The target is an alpha/beta hydrolase from Streptomyces, possibly a single domain of it.

Target sequence: MVVAHSLGTVVAYEALCAERRHRDLTLVTLGSPLGIRNLVLDRLDPAPLSGRARWPGAVRAWTNVADGSDVVALVPELAPAFGEAVRDVRVHNGTHAHDARPYLTAAETGRAIAEALGMPGA

Starting nanobody, numbered sequentially along the chain: QVQLQESGGGLVQAGGSLRLSCAASGSTNKIDNADWDRQAPGKQRELVATIDSKGEPNYADSVKGRFTISRDNAKNTVYLQMNSLKPEDTAVYYCNAIFRPSKYTIDQYWGQGTQVTVSS

Structure prediction before any mutation:
């Protein structure tokens, strides 16, 4: 399982795309800039084809968690660019919308982590 | 266990045509999405063409109008028709087959690659 926040999501995405072996990893992205065109999305390695980015090859499941007020998560939904299998989840982090701690304590994040660890329910 | 069999590569003169095939076996599910990549000697692997679950294709600018990606769901097979081949199309071509067992899960597999060589 990989949990990444902010610019760390770009590093995680590119590393997971470079893995060519079949893996069953879960990716959880928190406050991700990945969807920002020109600045991030179009500069990824591998580059998108006509605005459509590659699904990272090592990843079986991807939950993307974004607060709509998070200035880094300017494009809070990643499914349009990365594929409909991305589970886009909206949260409300309060006044520190980009901070890792509100993201990590969000019930939605905890649910994604529990599912990856084989703990269904909750 | 899913296995991909790529075929159809070879040596062809510039202006010629080849048809690549990528057949998936060992799965009860049909291919959801598929891609063709290529890697030329000394270059990074690049995305050439994609086909989604509805059969909608997309192409890199360098191959648009010359290459056609298609699928046959009954055979669980994806094709790349390559026309008007140029020496710069010389590369190993890789199939990526994408399966969607449920709404939020993806299984991906890569083929071993097939060599395409275009002579002038």
């Amino acid at each position: 399982m990989v949990v990444a926040h902010s610019l760390g999501t770009v590093v995680a995405y590119e590393a997971l795309c470079a893995e060519r072996r079949h893996r069953d990893l879960t990716l959880v992205t928190l406050g991700s800039p990945l969807g920002i065109r020109n600045l991030v999305l179009d500069r990824l390695d591998p580059a998108p084809l006509s605005g459509r980015a590659r699904w990272p090859g090592a990843v079986r499941a991807w939950t993307n968690v974004a607060d709509g007020s998070d200035v880094v998560a300017l494009v809070p939904e990643l499914a349009p660019a990365f594929g409909e299998a991305v589970r886009d989840v909206r949260v409300h982090n309060g006044t520190h919308a980009h901070d890792a701690r509100p993201y990590l304590t969000a019930a939605e994040t905890g649910r994604a982590i529990a599912e990856a660890l084989g703990m269904p329910g909750a | 266990q899913v296995q991909l069999q790529e075929s159809g590569g070879g040596l062809v003169q510039a202006g010629g045509s080849l048809r690549l095939s990528c057949a998936a076996s060992g799965s009860t599910n049909k291919i959801d999405n598929a891609d063709w990549d290529r890697q030329a000697p000394g270059k990074q692997r690049e995305l050439v063409a994609t086909i989604d679950s509805k059969g909608e294709p997309n192409y890199a600018d360098s191959v648009k109008g010359r290459f056609t990606i298609s699928r046959d769901n009954a055979k669980n097979t994806v094709y790349l028709q390559m026309n008007s081949l140029k020496p710069e199309d010389t590369a190993v071509y890789y199939c990526n087959a994408i399966f969607r067992p449920s709404k939020y899960t993806i299984d991906q597999y890569w083929g071993q690659g097939t060599q395409v060589t275009v002579s002038s």

Every structure and outcome here comes from computation, and none has been measured.

The first mutant changes Q to Y at position 108 in CDR3, and it appears in the model to leave binding about the same. Q108 hydrogen-bonds to the backbone of target W55, whereas the tyrosine rests against W55 and G57. Both keep a backbone hydrogen bond to target H22. The new packing may offset the lost bond. The starting design remains the parent sequence, the best so far and the basis for the next mutant.

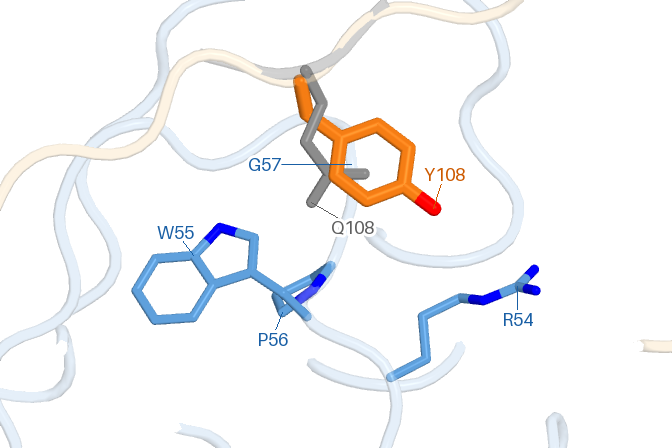
Q to Y at position 108 near target R54, W55, P56 and G57, with the old side chain gray, the new one orange and target residues blue. Throughout, dashed lines are the polar contacts of just the one model drawn; the discussion ignores those that don't recur across predictions.

The binder bearing D to W at position 35 in CDR1 is predicted to stick far worse than the parent sequence. D35 forms a salt bridge with target R54, while tryptophan only lies against that arginine. Binder Y109 gains contact with target R23, but binder R45 leaves target R20 and Q108 loses its bond to H22. Losing the charge pair and adding bulk probably both hurt. D35 stays.

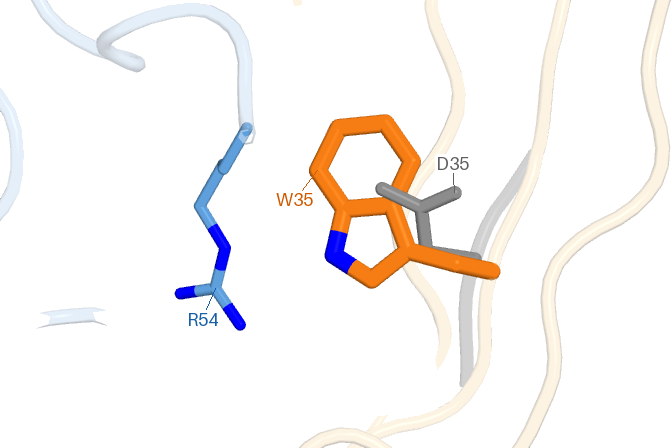
D to W at position 35, beside target R54.

If the binder undergoes P to I at position 101 and T to P at position 105, both in CDR3, its complex is expected to form less readily. P101 grazes target R60, and isoleucine finds no lasting contact. T105 rests against R60, which proline only brushes. Other contacts shift, and binder N58 loses its hydrogen bond to target S50. Moving a proline may reshape the loop, though neither mutation can be blamed alone. Both are dropped.

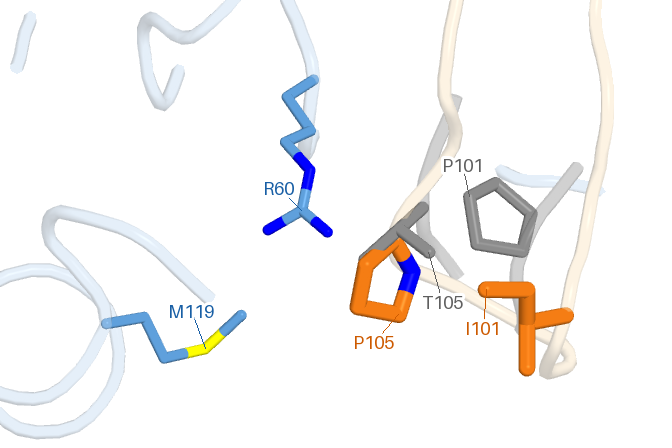
P to I at position 101 and T to P at position 105, with target R60 and M119.

There is reason to expect that Y to I at position 104 with Q to L at position 108 makes binding far weaker. In the parent sequence, the CDR3 ring of Y104 covers target A85, V86 and R87, and Q108 bonds to H22 and W55. The mutant cannot be placed reliably on the target, so there are no new contacts to interpret. It is set aside.

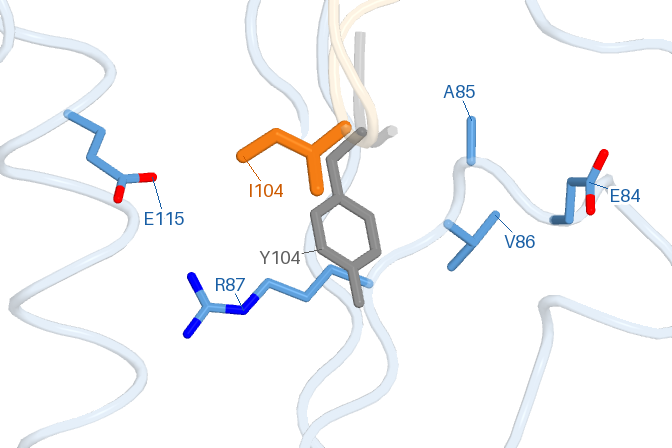
Y to I at position 104, with target E84, A85, V86, R87 and E115.

Modeled next is Y to F at position 104, which appears to leave binding essentially unaffected. Phenylalanine covers the same stretch of target, A85 to R87. This suggests that the ring does the work and the hydroxyl is dispensable. With no clear gain, Y104 stays.

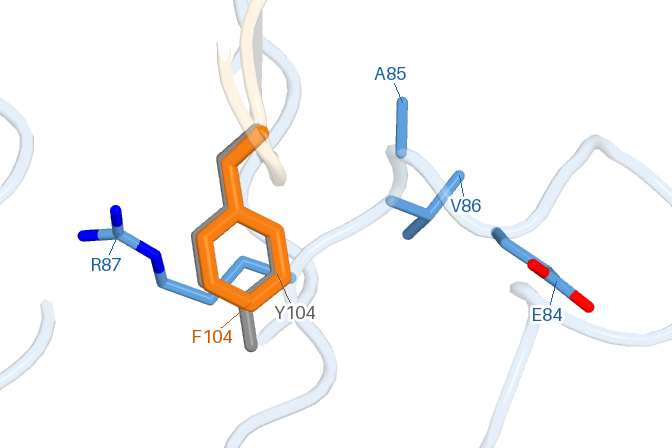
Y to F at position 104, with target E84, A85, V86 and R87.

The mutant carrying R to Y at position 100 in CDR3 is predicted to hold the target less well than the parent sequence. R100 lies along target E84 and A85 and hydrogen-bonds to the E84 backbone. Tyrosine keeps only the A85 contact. A long, flexible, positive side chain seems better suited to reaching this acidic residue, and R100 is retained.

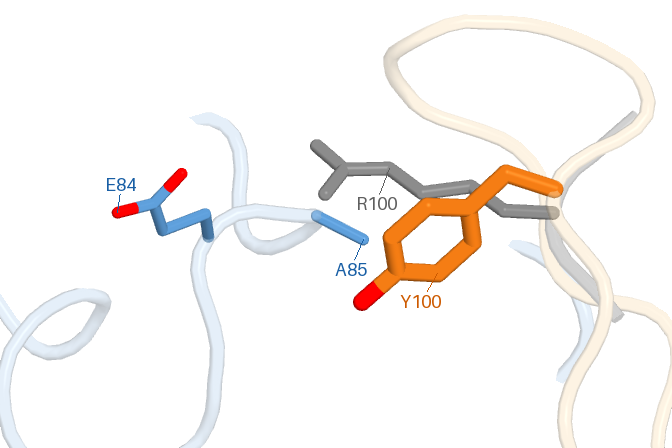
R to Y at position 100, with target E84 and A85.

With Y to I at position 104 and I to V at position 106, the complex is computed to form less readily. I104 merely skims target R60, A61 and A85, giving up the ring's broad contact. V106 keeps the contact with target W55 and the backbone-to-backbone hydrogen bond with R60, but falls short of A85. Both smaller CDR3 side chains loosen the cover over A85, a plausible shared cause. Neither is kept.

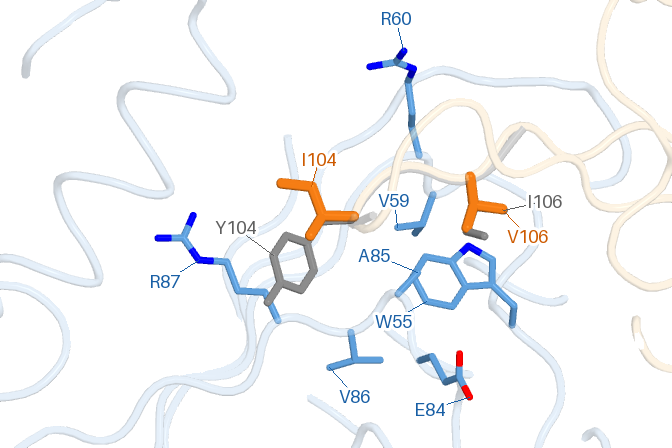
Y to I at position 104 and I to V at position 106, with target W55, V59, R60 and E84 to R87.

The predictions suggest that Q to S at position 108 makes binding stronger. Serine gives up the hydrogen bond to target W55, keeps the backbone bond to H22 and settles against G57. A small side chain may sit comfortably by this glycine. However, tyrosine also reaches G57 without a gain, so the contacts do not fully explain the result. This mutant becomes the parent sequence.

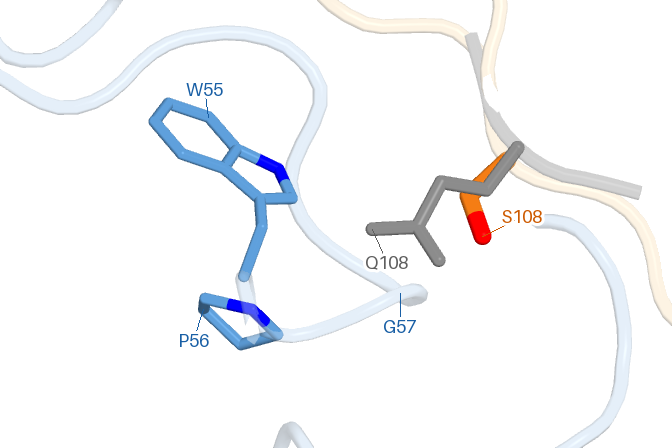
Q to S at position 108, with target W55, P56 and G57.

The next mutation, T to S at position 105, leaves modeled binding about where it is. Without threonine's methyl group, the side chain makes only glancing contact with target R60. That bit of packing apparently contributes little, and the parent sequence is unchanged.

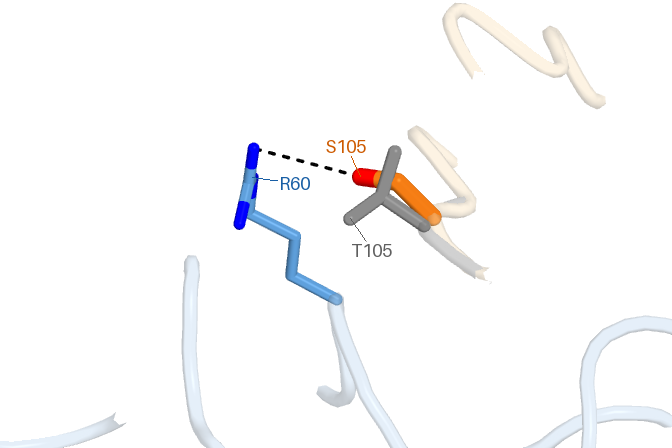
T to S at position 105, beside target R60.

A binder with Y to I at position 104 and Y to L at position 109 is expected to stick far worse than the parent sequence. The mutations remove the CDR3 rings that meet target A85 to R87 and target H22, respectively. No dependable bound arrangement emerges, so the loss cannot be traced to particular contacts. Both tyrosines stay.

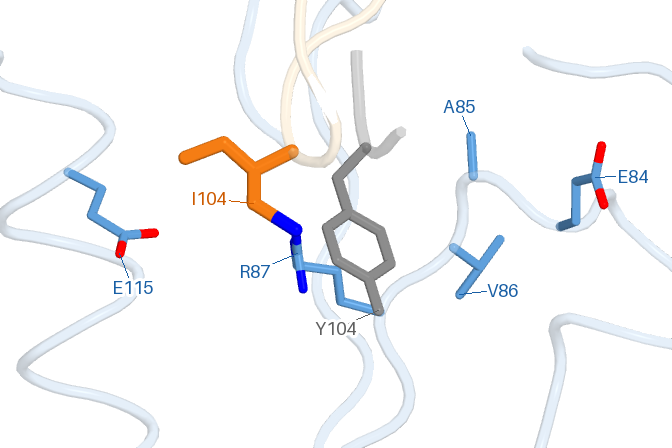
Y to I at position 104, with target E84 to R87 and E115.

If the binder undergoes T to E at position 105, its complex is predicted to form about as readily. Glutamate keeps the packing against target R60 and adds a salt bridge to it. Binder D107 already pairs with that arginine, so another acid may add little once the cost of shedding water is paid. The mutation is not carried forward.

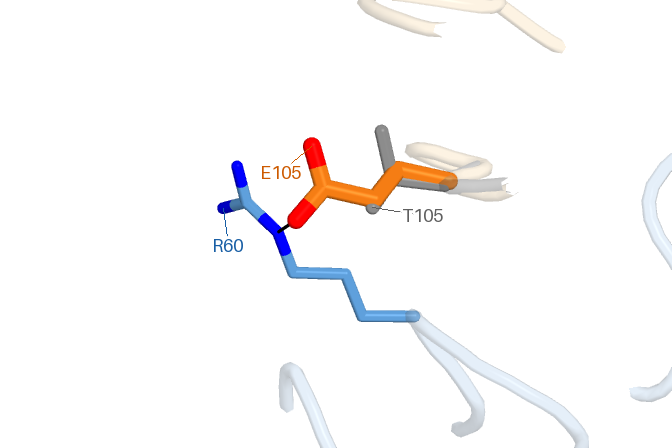
T to E at position 105, beside target R60.

There is reason to expect that N to A at position 58 in CDR2 strengthens binding. Alanine loses the hydrogen bond to target S50 but still touches target L49. Around it, binder T50 now meets L49, and binder E56 and P57 gain backbone hydrogen bonds with target R52. The smaller side chain may let CDR2 settle closer, repaying the lost bond. The mutant, with A58 and S108, is the new parent sequence.

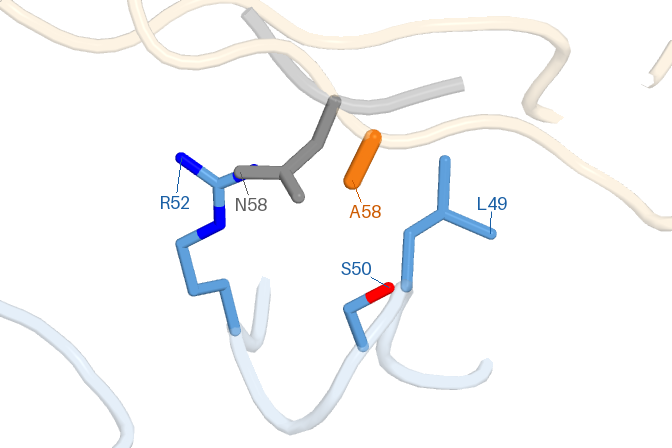
N to A at position 58, with target L49, S50 and R52.

The model of N to T at position 33 in CDR1 shows binding that appears largely unaffected. Neither residue stays in contact with the target, which fits the neutral result. N33 remains.

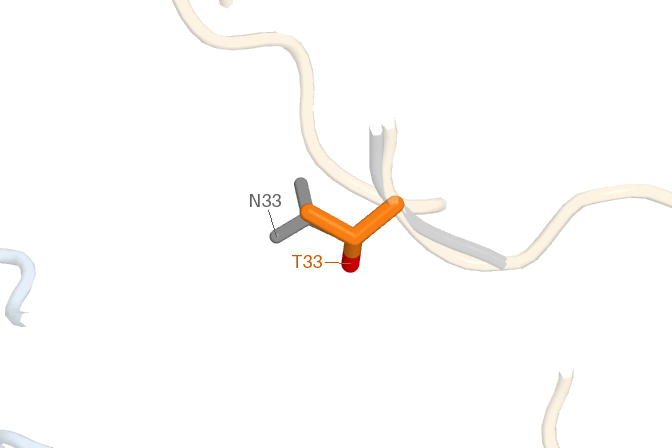
N to T at position 33, with no target residue close enough to be drawn.

The binder bearing R to F at position 100 and Y to I at position 104 is computed to stick far worse than the parent sequence. Phenylalanine loses arginine's hold on target E84 and A85, and isoleucine again only brushes R60, A61 and A85. A new contact between binder L47 and target R54 does not compensate, and the mutant is discarded. Every mutant containing I104 so far fares worse, which points to a need for the ring, although that mutation is never tested alone.

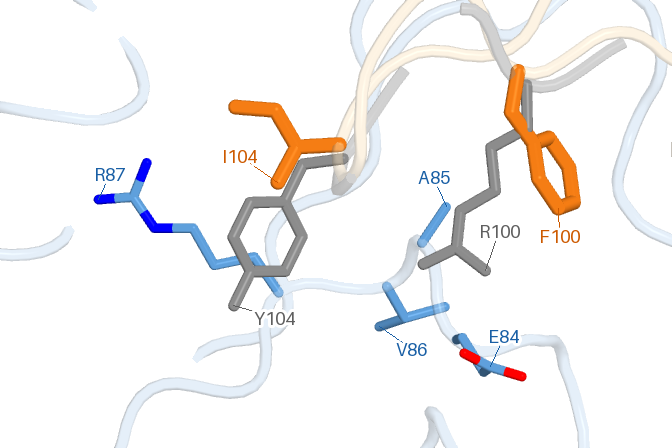
R to F at position 100 and Y to I at position 104, with target E84 to R87.

With I to N at position 98 and T to Y at position 105, both in CDR3, the complex is predicted to form more readily. Position 98 only grazes target W55 before and after. Tyrosine, like threonine, lies against target R60, and its ring could give the arginine a broader surface. Binder S108 and Y109 also shift from target H22 to R23, and binder D107 is no longer close to the like charge of target D24. Easing that repulsion may help, but the credit cannot be divided between the mutations. Both enter the parent sequence.

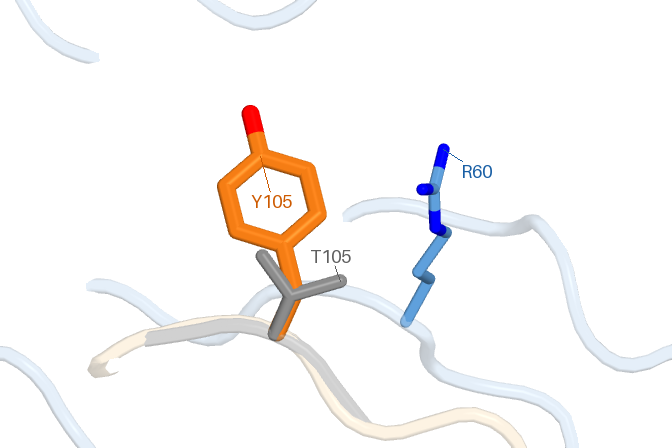
T to Y at position 105, beside target R60.

The predictions indicate that D to L at position 35 with I to L at position 106 makes binding weaker. L35 loses the salt bridge and hardly reaches target R54. L106 preserves the contacts with target W55 and A85 and the backbone bond with R60. Binder Y105 gains target A61, but binder L47, T50 and Y104 lose target P46, L49 and A85, respectively. The missing charge is the likelier cause, given the tryptophan result, though L106 may contribute. Neither mutation is kept.

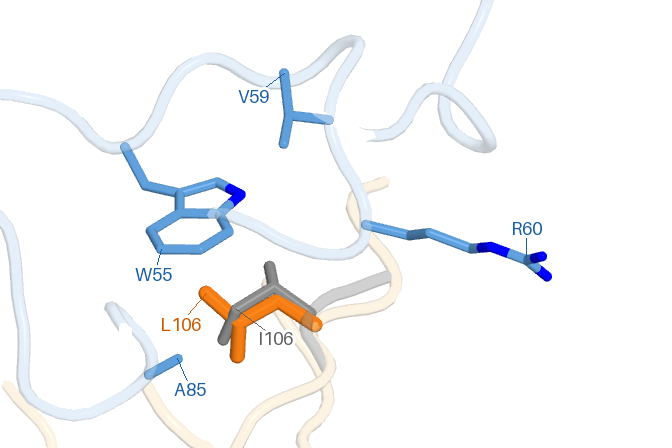
I to L at position 106, with target W55, V59, R60 and A85.

Modeled here are P to Q at position 57 in CDR2 and Y to D at position 109 in CDR3, which together appear to impair binding. Glutamine loses proline's backbone hydrogen bond with target R52, perhaps because the loop is less constrained. Aspartate trades ring packing against target R23 for a salt bridge, and binder L47 loses target P46. The new charge pair seems not to cover these losses, and the parent sequence stands.

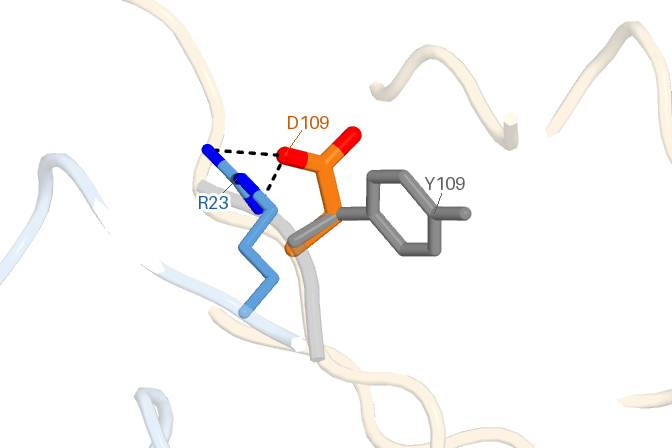
Y to D at position 109, beside target R23.

The best design carries N to A at position 58, I to N at position 98, T to Y at position 105 and Q to S at position 108. It is predicted to bind far better than the start, with a confidently modeled interface.

Final sequence: QVQLQESGGGLVQAGGSLRLSCAASGSTNKIDNADWDRQAPGKQRELVATIDSKGEPAYADSVKGRFTISRDNAKNTVYLQMNSLKPEDTAVYYCNANFRPSKYYIDSYWGQGTQVTVSS

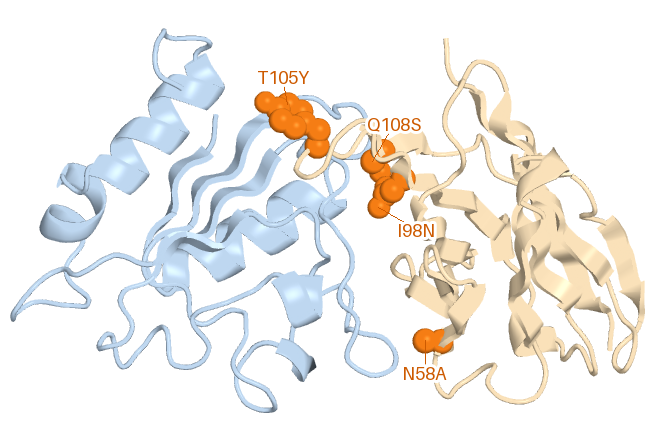
The whole final complex, with the target pale blue, the binder pale orange and side chains that differ from the start as orange spheres.

Against this arginine-rich, mostly loop surface, the predictions favor well-placed acids together with close packing. Binder D35 and D37 pair with target R54, binder D52 with target R52, and binder D107 with target R60. In the opposite direction, binder R100 forms a salt bridge and a hydrogen bond with target E84.

In CDR3, the predictions favor an aromatic ring, Y or F, at position 104 over target A85 to R87. The hydrophobic I106 spans target W55 and A85 while its backbone bonds to R60. Position 105 tolerates S, T or E, and Y accompanies a gain when paired with N98. Serine is preferred at position 108 beside target G57, and Y109 lies against target R23. In CDR2, a small A58 against target L49 is favored, with binder E56 and P57 making backbone bonds to target R52.

The predictions argue against hydrophobic replacements for D35, aromatic replacements for R100 and, on the evidence of paired mutations only, removing the rings at positions 104 and 109 or the prolines at 57 and 101. Extra polar contacts are not rewarded automatically: the salt bridge from position 105 brings no predicted gain, while both single mutations that improve predicted binding give up a hydrogen bond for a smaller side chain.